Engineer: The target is the core-binding domain of the Escherichia coli prophage integrase IntF: KTKVTFSVAWEDYLQELRTGISAKTKRPYSTRYIADHINLSSRGGESKKRGQGPTSAGPLASLLNLPLSELTPDYIAAWLSTERQNRPTVTAHAYRLLRAFIKWSN
The starting minibinder is: NSAEEKAEEIAFELAIIALDILDDAYNILEADGMTDDEAEQLENLKDDLVKIINANGKFKFTKDDLKAFIDKIKELMGDKLDVDYDDYKDAV

Backbone model:
């Protein structure tokens, strides 16, 4: 089987969110919630190079090229430790979305 | 230092809970037709939450902060969203 990267699975997840209903609220996901997924995984401005230290990229951008098989608890812990020191509130946003994605992908 | 690390982890998880509740409120109000007053109040709650979380560059968000936030969300949302601090106080 072909190895799937985070970016491919994340996009599939996003499409489900765009057309889905939250079991918790019984409503479609808000435009803000969808935008958060897009913004927090953005590679940044038009000049951003792949995976190179983000200047305006969201906290999830560094995961985009990672194969899902390498998105392990240890990798996530290291990622979290780094991003939380730099951007604690933005990272809290990103981490909760990442956890929901991981639950969905399992 | 270890106590500080534990306190920071707790604050981080409490902030995640608050952010999830905020998302639920946005989901509901947007779907049901958000009034200008509701939008303003919700944006103010979001701004206050972010300020507490970002205070002095450290992750400082307490159980009291979460309770205060939930109380304000309940005041705004009424019966539209069923949240109770007691359901979360032992989650962290």
């Amino acid at each position: 089987k072909t190895k799937v990267t985070f970016s491919v699975a994340w996009e599939d997840y996003l499409q489900e969110l765009r057309t889905g209903i939250s079991a918790k609220t019984k409503r479609p996901y808000s435009t803000r919630y969808i935008a958060d997924h897009i913004n927090l995984s953005s590679r940044g401005g038009e000049s951003k190079k792949r995976g190179q230290g983000p200047t305006s990229a969201g906290p999830l951008a560094s995961l985009l090229n990672l194969p899902l098989s390498e998105l392990t608890p240890d990798y996530i812990a290291a990622w979290l430790s780094t991003e939380r020191q730099n951007r604690p509130t933005v990272t809290a946003h990103a981490y909760r979305l990442l956890r929901a994605f991981i639950k969905w992908s399992n | 230092n270890s106590a500080e690390e534990k306190a920071e982890e707790i604050a981080f998880e409490l902030a995640i809970i608050a952010l999830d509740i905020l998302d639920d409120a946005y989901n509901i109000l947007e779907a049901d037709g958000m009034t200008d007053d509701e939008a303003e109040q919700l944006e103010n709650l979001k701004d206050d939450l972010v300020k507490i979380i970002n205070a002095n560059g450290k992750f400082k968000f307490t159980k009291d902060d979460l309770k205060a936030f939930i109380d304000k969300i309940k005041e705004l949302m009424g019966d539209k969203l069923d949240v109770d601090y007691d359901d979360y106080k032992d989650a962290v």
Where does it sit?

Analyst: Its first helix covers a helical patch around target A92 and Y95, flanked by arginines, and reaches a basic loop carrying target K24 and R27. All structures and outcomes here are computed, not measured.

Engineer: The first step is D23Y. Binder D23 touches target Y33 and pairs with R96, but sits near the like charge of D36. What happens?

Analyst: It ranks about the same, so D23 stays. The tyrosine contacts target Y33 and L97 and hydrogen-bonds to D36 and H93, gains that may just offset the lost salt bridge.

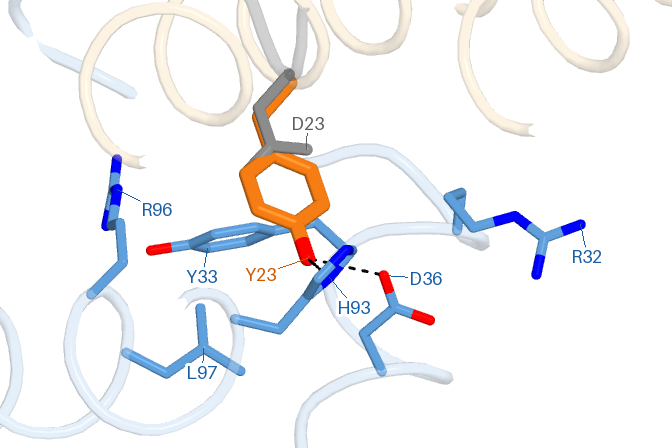
D23Y, with the old side chain gray, the new one orange, and target residues including Y33, D36, H93 and R96 blue. These views use one predicted model apiece and draw its polar contacts as dashes; the text follows the consensus of the predictions, so the two can differ.

Engineer: What about L19F+L49A? L19 lies against target A92, H93 and R96, while L49, in the second helix, has no lasting target contact.

Analyst: The pair is predicted to strengthen binding and becomes the current lead. F19 keeps those neighbors and reaches target T89, though binder E9 loses its salt bridge to R84. A49 stays off the target. The ring probably fills the patch better, but neither edit is tested alone.

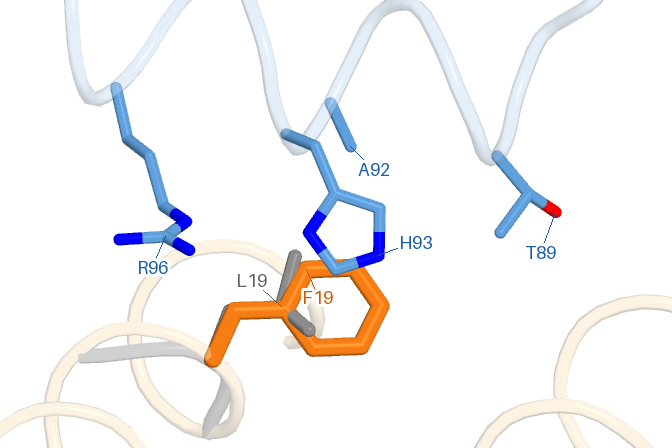
L19F beside target T89, A92, H93 and R96.

Engineer: And A15L, at a first-helix position with no regular target partner?

Analyst: It ranks higher and joins the current lead. Leucine makes no consistent contact either, and binder N54 loses its hydrogen bond to target T89, so the contacts don't explain the gain. Better packing within the binder is one possibility.

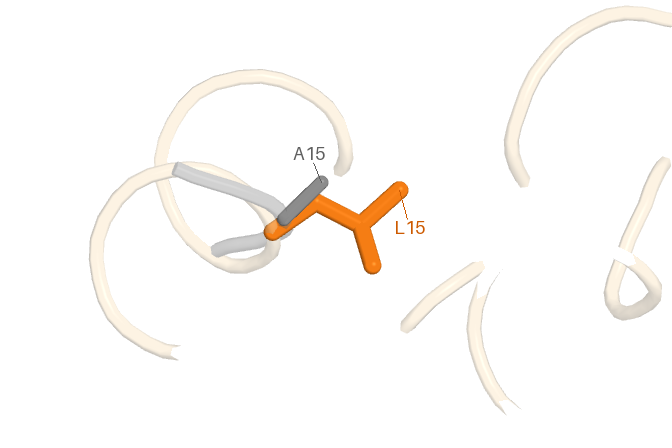
A15L, with no target residue near enough to show.

Engineer: Next is I16V+K46Y. I16 rests on target A92, Y95 and R96, and K46, in the second helix, sits near the positive R32.

Analyst: The modelled interaction gets weaker, so both are dropped. V16 keeps the same neighbors and Y46 hydrogen-bonds to target H93, but binder D20 loses its salt bridge to R96, and F59 leaves target T89. Those losses may outweigh relieving the repulsion.

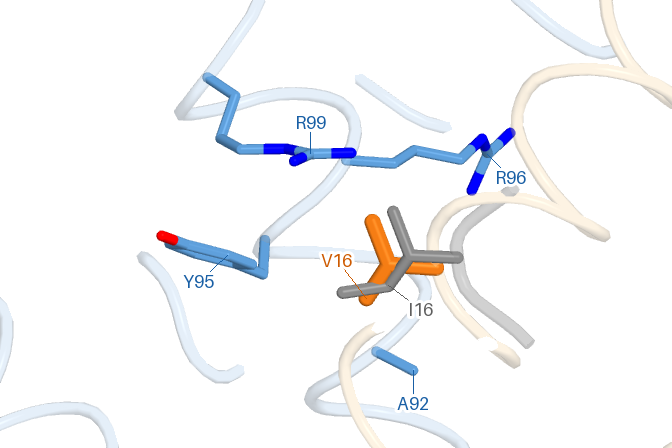
I16V against target A92, Y95, R96 and R99.

Engineer: How does F12Y fare? This first-helix ring nestles among target L80, R84, T91, A92 and Y95.

Analyst: It is computed to be unfavorable. Tyrosine hydrogen-bonds to the target backbone at P88 and A92 but loses T91 and Y95, while binder I16 loses A92. Satisfying the hydroxyl probably pulls the ring from its seat.

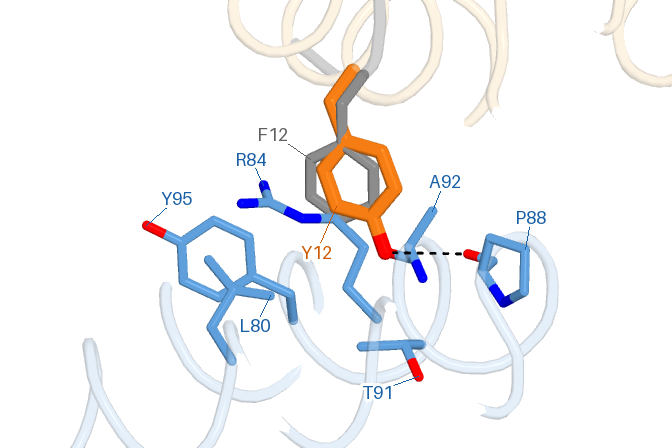
F12Y among target L80, R84, P88, T91, A92 and Y95.

Engineer: E40K reverses a second-helix charge that has no stable target contact. Does it matter?

Analyst: The ranking is essentially unchanged, and E40 stays. Lysine finds no partner either, which suggests the target hardly senses this charge.

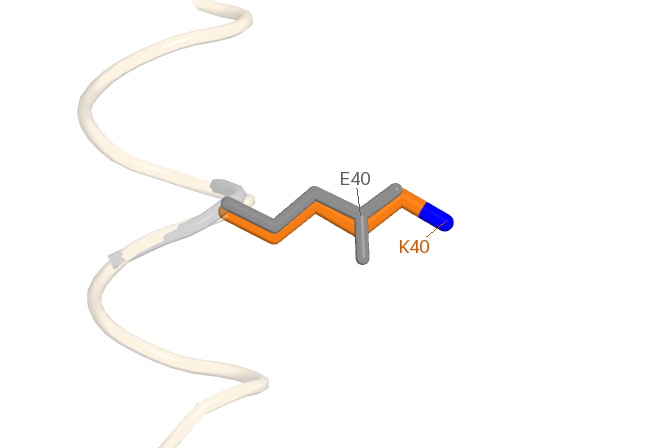
E40K, with no target residue in drawing range.

Engineer: And A31I? That alanine, late in the first helix, touches target R27.

Analyst: It is expected to hurt badly. Isoleucine touches both R27 and P28, so lost contact isn't the explanation. A branched side chain may be too bulky beside this target loop.

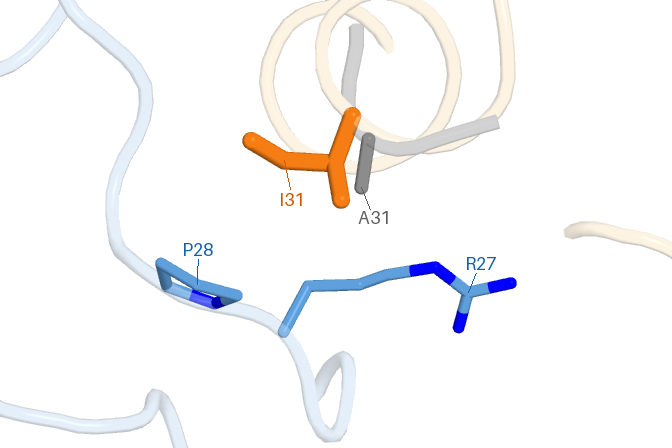
A31I next to target R27 and P28.

Engineer: What of V83I, at a binder loop position that doesn't engage the target?

Analyst: That ranks lower. Isoleucine doesn't engage it either, and the contacts offer no reason.

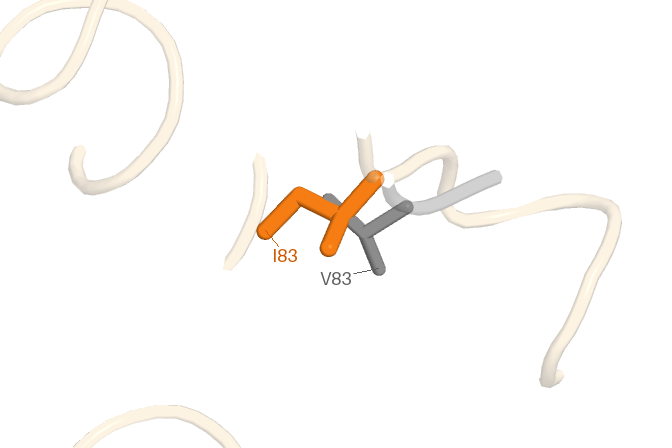
V83I, with no target residue close by.

Engineer: Now F12Y+D32E. F12 occupies the patch around target L80 and Y95, and D32, ending the first helix, pairs with target R27.

Analyst: Together they are predicted to weaken binding. E32 keeps the salt bridge, while Y12 again bonds to the backbone and loses target T91 and Y95, now L80 too. Given its result alone, tyrosine is the likelier cause.

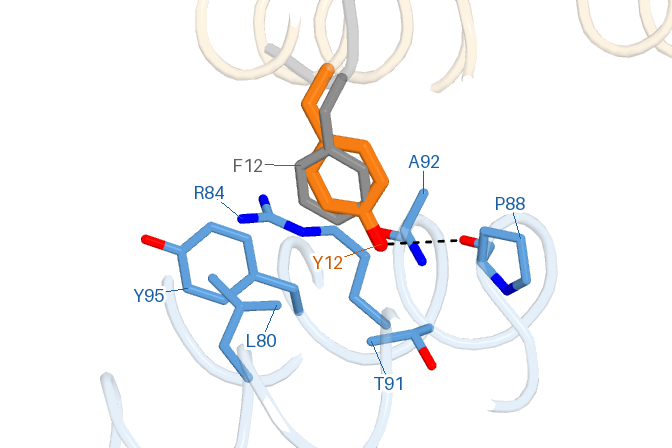
F12Y with target L80, R84, P88, T91, A92 and Y95.

Engineer: What about D20W+D24H? These first-helix aspartates pair with target R96 and K24 respectively, and D24 also touches T25.

Analyst: It ranks far lower. The binder can't be placed reliably, so its new contacts are unknown. Removing both acids from a basic surface is a plausible cause.

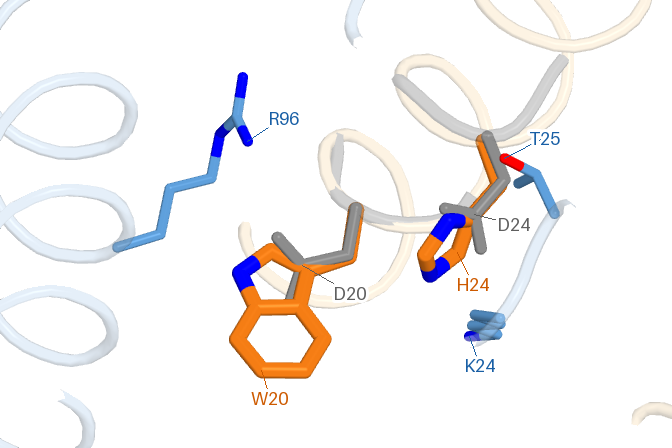
D20W+D24H laid onto the earlier design's pose, near target K24, T25 and R96.

Engineer: And E8I+K51S, in the first and second helices? Neither residue holds a target contact.

Analyst: The modelled interaction gets much weaker. Neither replacement contacts the target steadily. Binder F59 leaves target T89, while L15 gains A92 and Y26 hydrogen-bonds to R32. These shifts don't explain so large a drop.

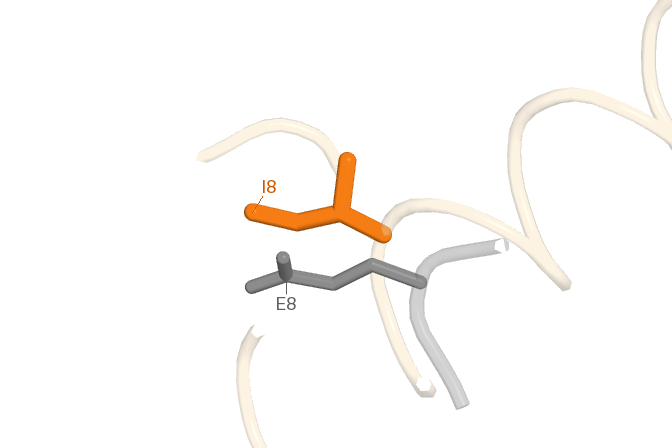
E8I, with no target residue near enough to draw.

Engineer: I52T changes a binder loop residue, also without a regular target partner. The result?

Analyst: It is computed to be strongly unfavorable. Threonine gains no partner, and binder F59 again loses target T89. The isoleucine may support that loop from within.

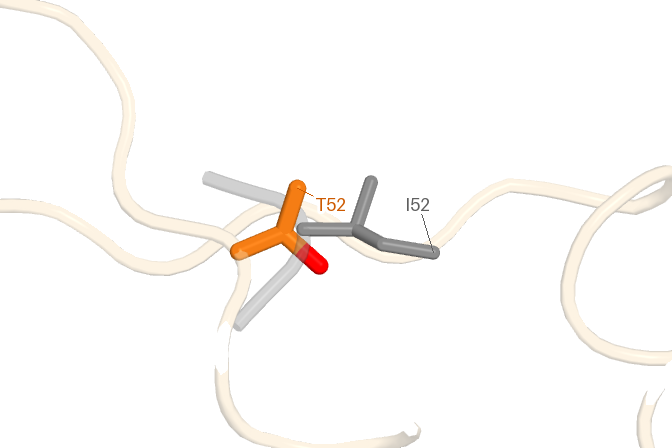
I52T, with no target residue in range.

Engineer: Then D23S+I52T? That combines the same loop edit with a change to the aspartate near target Y33, D36 and R96.

Analyst: It ranks lower than the current lead, though less severely than I52T alone. S23 only grazes Y33 and R96. Binder F19 loses R96 and F59 loses T89, while D20 gains a salt bridge to target K24. Serine may compensate partly by removing the repulsion with D36.

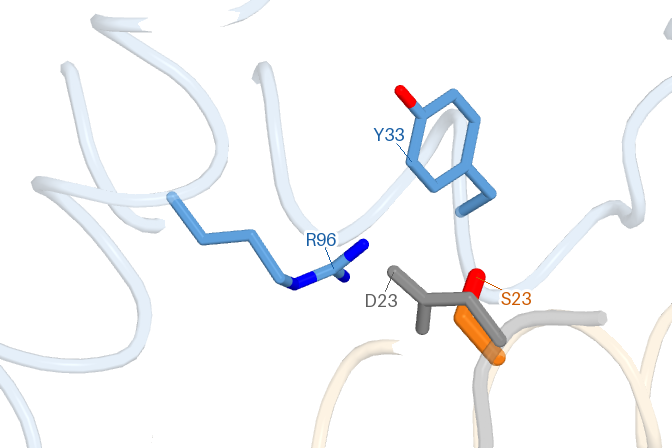
D23S beside target Y33 and R96.

Engineer: How about E9M+D20H? In the first helix, E9 now just brushes target R84, and D20 pairs with R96.

Analyst: This is predicted to weaken binding greatly. M9 lies against R84 and H20 against R96, but the salt bridge is gone, as is binder F59's contact with T89. Packing probably can't replace the charge pair, though either edit could contribute.

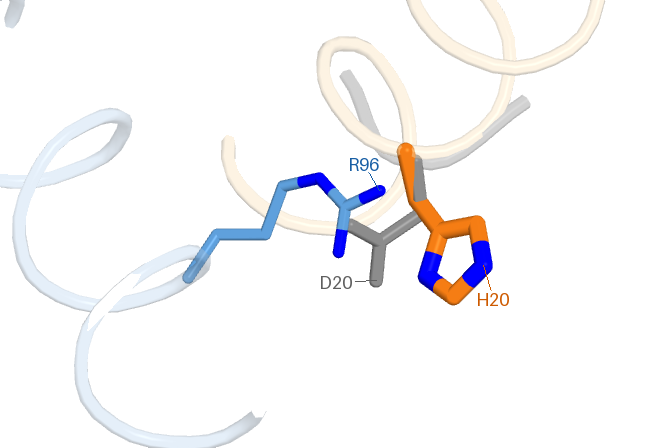
D20H next to target R96.

Engineer: And D20W+K58Y? D20 has its bridge to target R96, while binder loop residue K58 skims target Q85.

Analyst: The pair is expected to hurt severely, and no dependable arrangement of the complex emerges. Every variant replacing D20 falls sharply, which implicates that acid, although it is never changed alone.

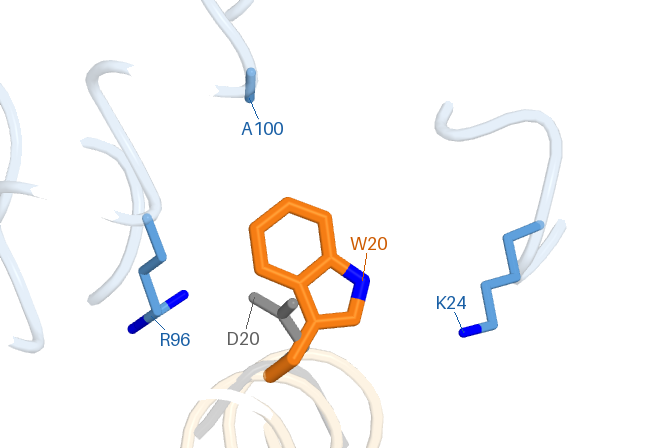
D20W laid onto the earlier design's pose, near target K24, R96 and A100.

Engineer: What does D24K+N27W do? Binder D24 meets target K24 and T25. N27, a helical turn along, touches T25 and Y29 and hydrogen-bonds to the S30 backbone.

Analyst: It ranks far lower, with a placement too uncertain to read contacts from. The new lysine may repel target K24, and tryptophan may crowd the loop.

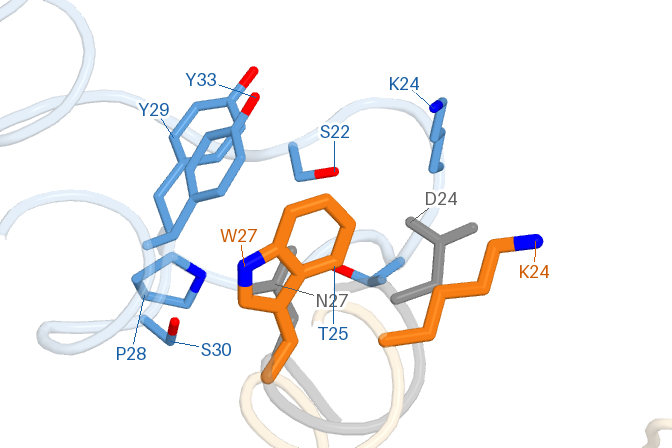
D24K+N27W near target residues including K24, T25, Y29 and S30.

Engineer: Which design comes out best overall?

Analyst: The one carrying A15L+L19F+L49A, which ranks far higher than the start and has a confidently predicted interface: NSAEEKAEEIAFELLIIAFDILDDAYNILEADGMTDDEAEQLENLKDDAVKIINANGKFKFTKDDLKAFIDKIKELMGDKLDVDYDDYKDAV

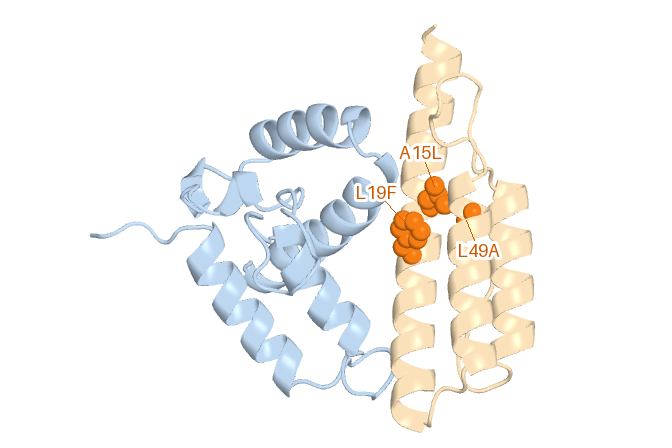
The final complex, with the target pale blue, the binder pale orange and the side chains of A15L+L19F+L49A as orange spheres.

Engineer: So what does this target want from a binder?

Analyst: The predictions favor a helix with nonpolar F12, I16 and F19 over the patch around target A92, with leucine at 15 alongside. Acids meet the surrounding positive charges: binder E13 pairs with target R99, D20 and D23 with R96, D24 with K24, D32 with R27, and second-helix E43 with R32. Of these acids, D23 tolerates tyrosine. Binder N27 and E30 add hydrogen bonds at target S30 and T31.

The predictions disfavor a hydroxyl on the ring at binder position 12, a bulky branch at 31, and combinations that remove the acids at 20 or 24. They also favor keeping binder I52 and V83, so a residue without target contacts isn't automatically free to change.